Engineer: This site, on an RNA-binding protein from an unclassified Burkholderia, mixes charged side chains, hydrophobic ones and polar strand backbone. A nanobody has to cover the greasy parts while compensating the polar groups for any water they lose.

The target sequence is: MLLLQPVEDTVSDEDIQGFLSRYGFPPFVSIERMAGAGIRPAVLLGFHDLQPEALRTLQARIHHVFWNGHTIDAITVQHAWLSDYRDALS

The starting nanobody is: EVQLVESGGGLVQTGGSLRLSCTASGSISSFNAMGWYRQVPGTQYELVAGIRSNGRIYYEDSVKGRFTISRDNAKNTLYLQMNSLKPEDTGMYYCAGKARGSRYISWGQGTQVTVSS

Computed backbone of the complex, before any changes:
Amino acid sequence: MLLLQPVEDTVSDEDIQGFLSRYGFPPFVSIERMAGAGIRPAVLLGFHDLQPEALRTLQARIHHVFWNGHTIDAITVQHAWLSDYRDALS
Amino acid sequence: EVQLVESGGGLVQTGGSLRLSCTASGSISSFNAMGWYRQVPGTQYELVAGIRSNGRIYYEDSVKGRFTISRDNAKNTLYLQMNSLKPEDTGMYYCAGKARGSRYISWGQGTQVTVSS
């Protein structure tokens, strides 16, 4: 899974998909919005059949890229424990 | 929105123990899934341990037998008991939770764990 921040709630899922596709990401299959005291507005993205090494390479392409008025922090999250996507399909 | 606050981090020697607590502003019984993540050096969050409302528990292989996750719904708190700590366990530990069907994940501020050799 990939975490991107900051990504405000007003940024559409489609805009995020378009940004990532320009940097070679496959389409994400899940998106959750993240909130909390220790995090700026963020999104957690799931990808189908993306190898961890490939994800880290793609993450490095967008980490600190300026997009939509912000410098983007990209952070990998190894496990989809919190995502409903796999629970709904299993 | 339910807010999560971690505590219990600190500096400890190799072989020592710490107990992390995560207290929710609302009821943790509303979460379908909760977990402890740690930020390792670099740009990665690692799931350390997870617990689901149906009783399923997950541990990362490197912490099995040393760490124990538990929920106390009466105290509205998630715990991580960390025993036999190693320097590679050093990191910022985050509590996270998600209710079924929500598009939002609650994420805490984190508590630092530092294990000295």

Analyst: Every structure and binding effect here is computed, not measured. Numbering runs sequentially along each chain, with no antibody scheme. Substitutions are always in the binder, and the parent is the best design so far.

Engineer: Is binding diminished in the variant with R52N and R56W, both in CDR2?

Analyst: Yes, predicted binding is diminished. Arg52 lies against target Trp81, hydrogen-bonds to its backbone and forms a salt bridge with target Asp87, while Arg56 only grazes that tryptophan. The variant has no reliable pose. Asparagine may be too short to replace Arg52, but the added tryptophan could also be responsible.

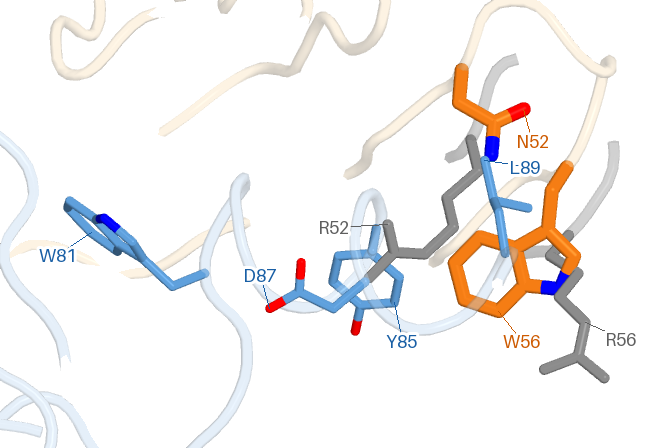
R52N and R56W near target Trp81 and Asp87, with old side chains gray, new ones orange and target residues blue. Here and below, any dashes link polar atoms that lie close in one sampled model; a bond that most other predictions lack is treated as absent in the text.

Engineer: Summarise the binding consequence of R52Y with I105S.

Analyst: Enhanced predicted binding, so this becomes the parent. Tyr52 trades arginine's contacts for packing against target Leu82 and Tyr85 and a hydrogen bond to that leucine's backbone. In CDR3, Ser105 gives up isoleucine's contacts with target Met34 and Leu82, hydrogen-bonds to target Glu32, and keeps the backbone bonds to target Arg33 and Ala35. A hydroxyl plausibly suits the acidic neighbour, but the whole pose shifts, and neither substitution can take sole credit.

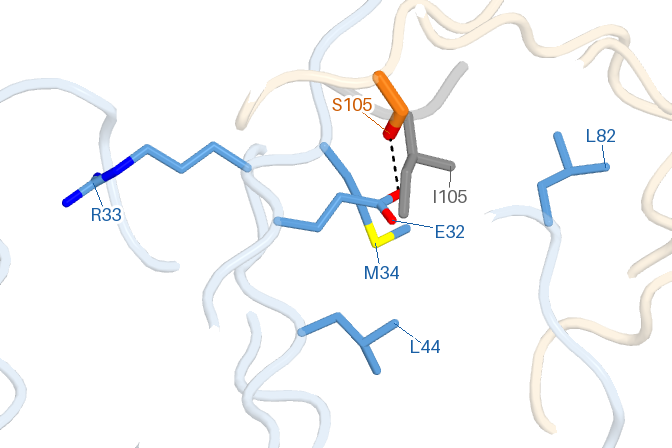
I105S beside target Glu32, Arg33 and Met34.

Engineer: Where does the N32S, Y104R variant stand relative to the parent?

Analyst: Ahead in predicted binding, and both substitutions carry forward. Arg104 replaces tyrosine's hydrogen bond to target Asp9 with a salt bridge, still resting against target Arg33. In CDR1, Ser32 loses asparagine's faint contact with target Arg86. Charge pairing is the likelier explanation, though it is not isolated.

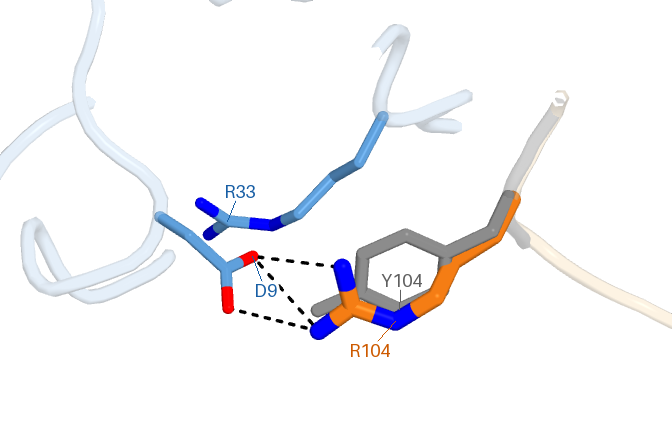
Y104R with target Asp9 and Arg33.

Engineer: Do R56P and A96T diminish binding?

Analyst: No, it is predicted to be about the same, and the parent stays. Pro56 loses arginine's packing against target Tyr85, and CDR3 position 96 only brushes target Leu82 either way. Binder Arg104 also stops leaning on target Arg33. Neither lost contact appears essential.

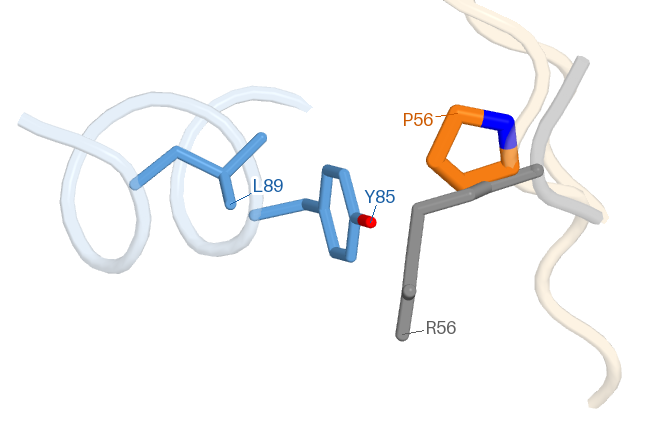
R56P near target Tyr85 and Leu89.

Engineer: What is the consequence of K98Y, in CDR3?

Analyst: Enhanced binding in the prediction, making a new parent. Lys98 forms a salt bridge with target Glu32, whereas Tyr98 packs against target Glu32 and Ser83. Binder Arg103 also loses its contact with target Ile31 and its unfavourable closeness to target Arg33. This single substitution earns the credit, perhaps because a broad ring covering the surface is worth more than a charge pair competing with water.

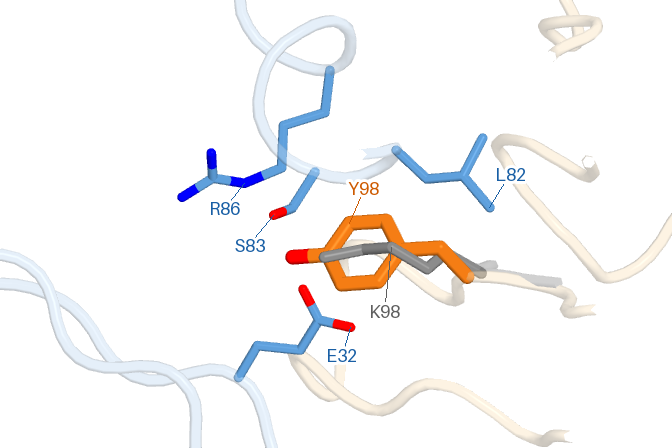
K98Y among target Glu32, Leu82, Ser83 and Arg86.

Engineer: Where does Y98H stand against that parent?

Analyst: Behind it in computed binding. His98 keeps the contact with target Glu32, loses target Ser83, and gains packing and a hydrogen bond with target Arg86. The smaller, more polar ring may cover this patch less well, and a new hydrogen bond need not mean a net gain.

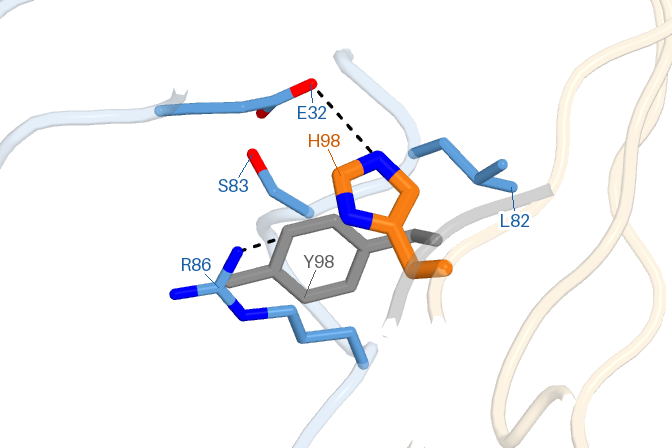
Y98H with target Glu32, Ser83 and Arg86.

Engineer: Is binding diminished by I57L with Y58W, in CDR2?

Analyst: No, modelled binding is essentially undiminished, and the parent is kept. Trp58 lies against target Ala80 and Tyr85 just as tyrosine does, while position 57 goes from no stable contact to skimming target Tyr85. The larger ring seems to add nothing.

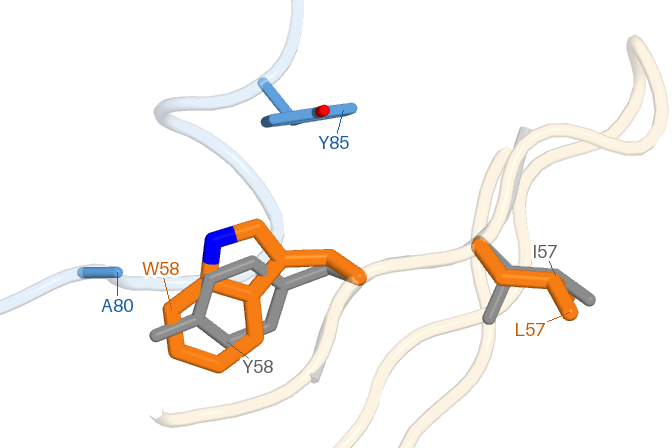
I57L and Y58W near target Ala80 and Tyr85.

Engineer: Summarise the effect of R104F with S105P.

Analyst: Greatly reduced predicted binding, with no dependable pose. Phenylalanine cannot reproduce Arg104's salt bridge to target Asp9. Proline lacks both the hydroxyl that Ser105 offers target Glu32 and a backbone NH, so it probably also disrupts pairing with the target strand at Arg33 and Ala35.

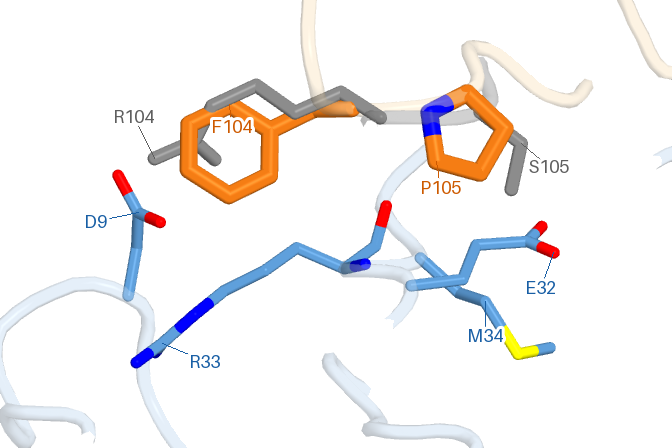
R104F and S105P laid onto the parent's pose, beside target Asp9, Glu32 and Arg33.

Engineer: How does G35D with Y52L compare with the parent?

Analyst: It falls far behind in predicted binding and cannot be placed confidently. In the parent, Gly35 of CDR1 sits just within reach of target Leu82, and Tyr52 covers target Leu82 and Tyr85. Aspartate may bury a charge beside this hydrophobic patch, while leucine removes an aromatic face. Either could hurt.

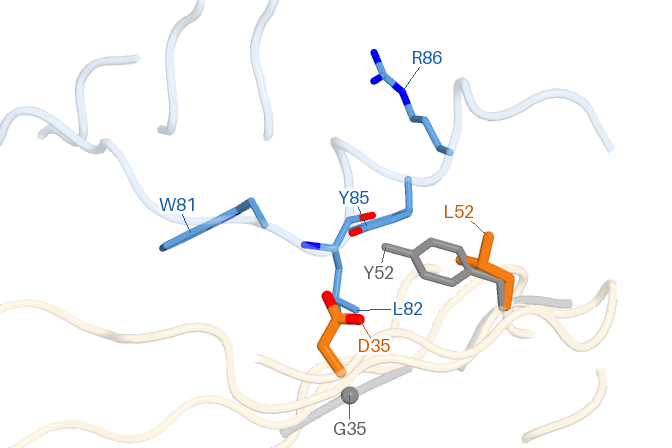
G35D and Y52L laid onto the parent's pose, near target Trp81, Leu82 and Tyr85.

Engineer: Is binding diminished in the M34A, Y58T variant?

Analyst: Yes, the prediction has it diminished. Thr58 loses tyrosine's packing against target Ala80 and Tyr85, although binder Arg56 now meets the latter. CDR1 position 34 stays marginal to target Leu82. Threonine is probably too short, but removing methionine could also disturb the nanobody's own core.

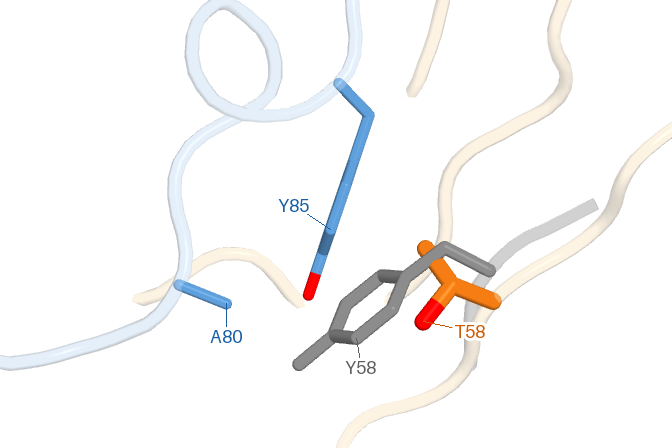
Y58T near target Ala80 and Tyr85.

Engineer: What follows from A33Y with R56K?

Analyst: Sharply reduced computed binding, without a trustworthy pose. Ala33, in CDR1, sits against target Leu82, while Arg56 merely skirts target Ala88 and Leu89. Since an earlier variant tolerates proline at 56, crowding by the much larger Tyr33 is the likelier cause.

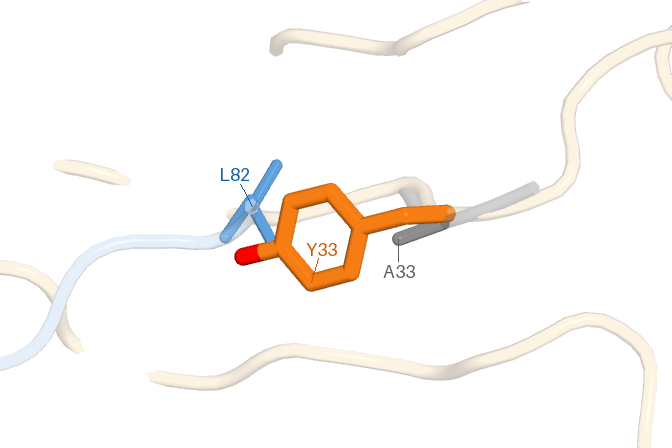
A33Y laid onto the parent's pose, beside target Leu82.

Engineer: Where does Y52D with S105Y stand?

Analyst: Far behind the parent in predicted binding. Asp52 loses the packing against target Leu82 and Tyr85. Tyr105 reaches widely, touching target Glu32, Met34, Trp81, Leu82 and Ser83 and hydrogen-bonding to the last two. Yet serine's hydrogen bond to target Glu32 and its backbone bonds to target Arg33 and Ala35 are gone. The new contacts apparently cannot repay the combined losses.

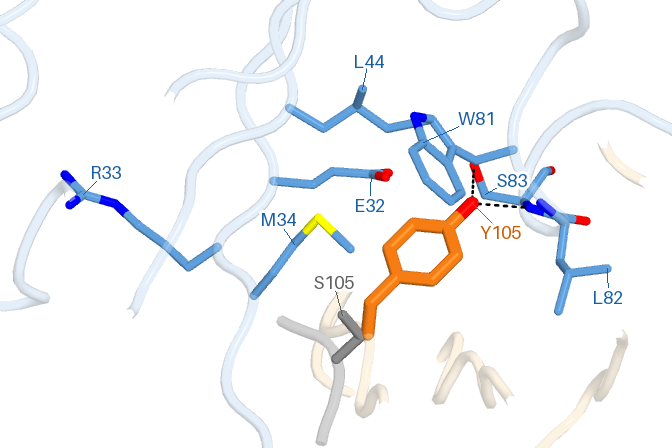
S105Y among target Glu32, Met34, Trp81, Leu82 and Ser83.

Engineer: Does Y52R with S105M diminish binding?

Analyst: Yes, severely in the prediction, and no convincing pose emerges. The substitutions remove the ring against target Leu82 and Tyr85 and the hydroxyl bonded to target Glu32. Arginine at 52 with a hydrophobic residue at 105 resembles the starting design, which supports the tyrosine and serine pair without separating their contributions.

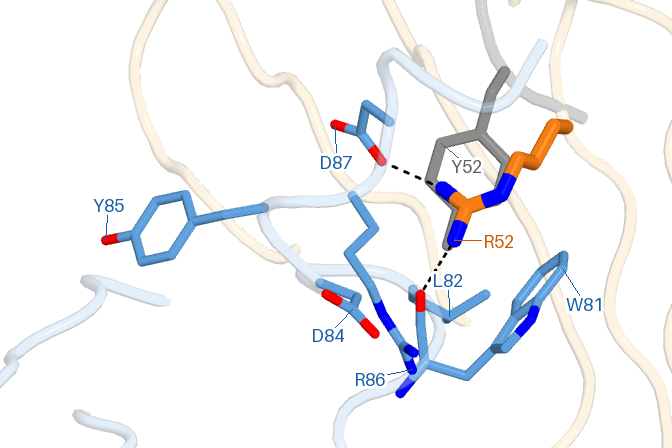
Y52R near target Leu82, Tyr85 and Asp87.

Engineer: Summarise the consequence of Y58M with S106W.

Analyst: Essentially unaltered predicted binding, so neither is kept. Met58 retains contact with target Tyr85 but not Ala80. In CDR3, Trp106 settles against target Ala35, which serine hardly reaches. A long nonpolar side chain may suffice at 58, or a gain at 106 may offset a loss there.

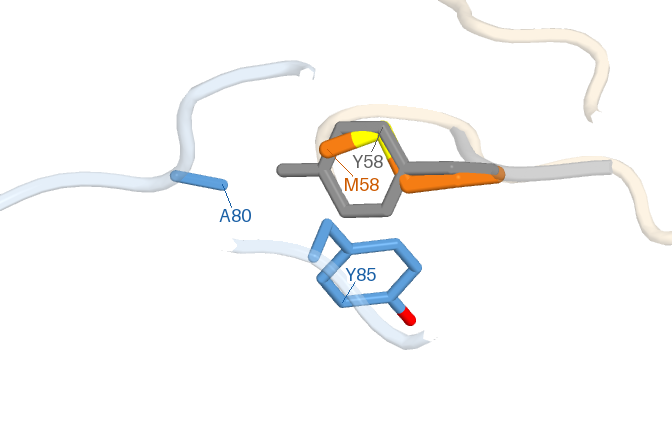
Y58M beside target Ala80 and Tyr85.

Engineer: Where does G50I with S105T fall relative to the parent?

Analyst: Far behind in modelled binding, with no reliable placement. Gly50, in CDR2, lies at the edge of target Leu82, where isoleucine may not fit. Threonine keeps a hydroxyl, but its extra methyl could disturb serine's bonds to target Glu32, Arg33 and Ala35. Still, the starting Ile105 is also branched and makes the backbone bonds, so threonine cannot simply be blamed.

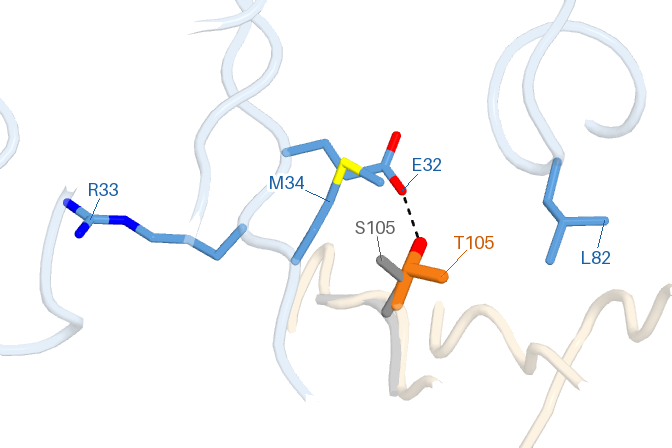
S105T beside target Glu32, Arg33 and Met34.

Engineer: Is binding diminished by I57L alone?

Analyst: No, it is predicted to stay about level, and the parent remains. Neither isoleucine nor leucine holds a lasting contact with the target, which fits a neutral exchange of similar side chains.

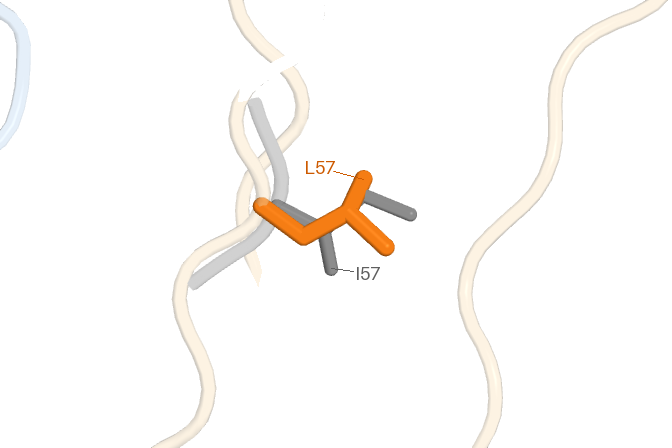
I57L, with no target residue close enough to be drawn.

Engineer: What is the binding consequence of R103P with R104A?

Analyst: Much reduced predicted binding, and the pose is uncertain. The parent's Arg103 pairs backbone to backbone with target Arg33, and proline may distort that stretch of CDR3. Alanine cannot supply Arg104's salt bridge to target Asp9 and offers little to rest against target Arg33. The two effects cannot be separated.

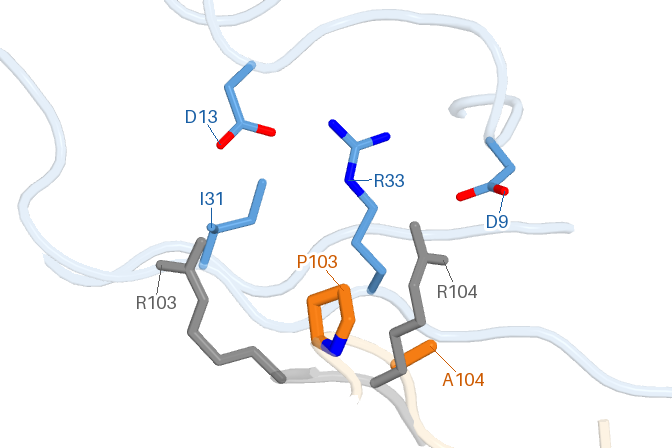
R103P and R104A laid onto the parent's pose, near target Asp9, Asp13 and Arg33.

Engineer: Where does the R103Q, S105N variant stand?

Analyst: Far behind the parent in computed binding, with no credible pose. Both original residues bond to the target strand through their backbones, as both replacements could in principle, so those contacts do not explain the drop. Asparagine may fit poorly where serine meets target Glu32, or Arg103's charge may matter.

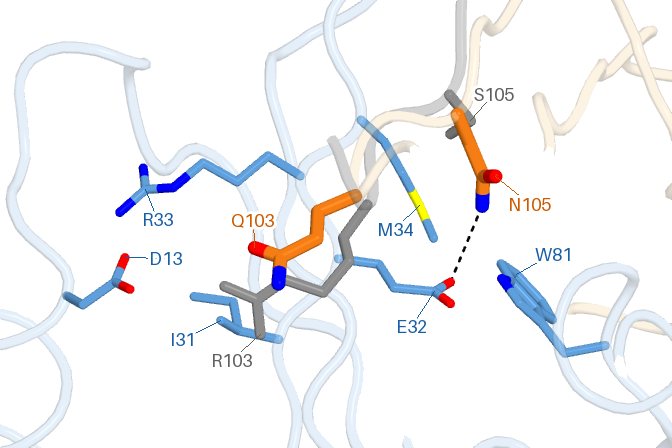
R103Q and S105N near target Asp13, Glu32 and Arg33.

Engineer: Which design is best overall?

Analyst: The one carrying N32S, R52Y, K98Y, Y104R and I105S. Its predicted binding is far better than the starting design's, with moderate confidence in the modelled interface.

Its sequence is: EVQLVESGGGLVQTGGSLRLSCTASGSISSFSAMGWYRQVPGTQYELVAGIYSNGRIYYEDSVKGRFTISRDNAKNTLYLQMNSLKPEDTGMYYCAGYARGSRRSSWGQGTQVTVSS

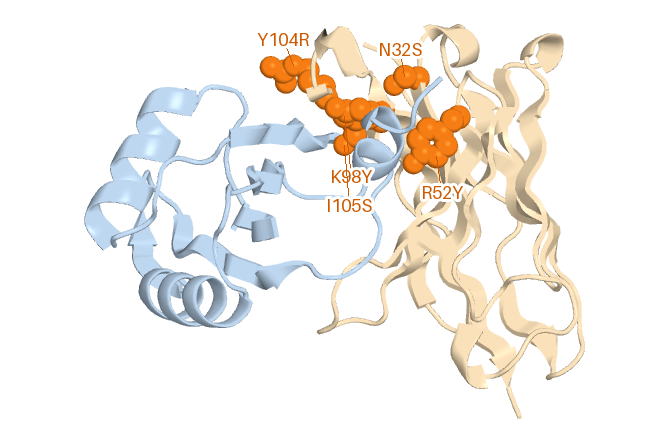
The whole final complex, with the target pale blue, the binder pale orange and side chains that differ from the start as orange spheres.

Engineer: What does this target want from a binder?

Analyst: The predictions favour backbone pairing, with binder Arg103, Ser105, Trp107 and Gly108 running along the target from Arg33 to Gly38. Around that, they favour a small hydroxyl at 105 for target Glu32, a positive charge at 104 for target Asp9, and tyrosine at 98 over target Glu32 and Ser83. Only the preference at 98 rests on single substitutions.

They also favour hydrophobic cover for target Ala80, Trp81, Leu82 and Tyr85, from tyrosine at 52, an aromatic or long nonpolar residue at 58, and framework Tyr37, Tyr45, Leu47 and Trp107, though these framework residues are never varied. Binder positions 56 and 57 look more permissive.

The predictions argue against proline in the paired stretch, larger residues at 105, histidine at 98, short side chains at 52 or 58, and bulk or charge at 33, 35 and 50, where small residues seem to leave room for target Leu82. Most of these cautions are inferred from paired substitutions.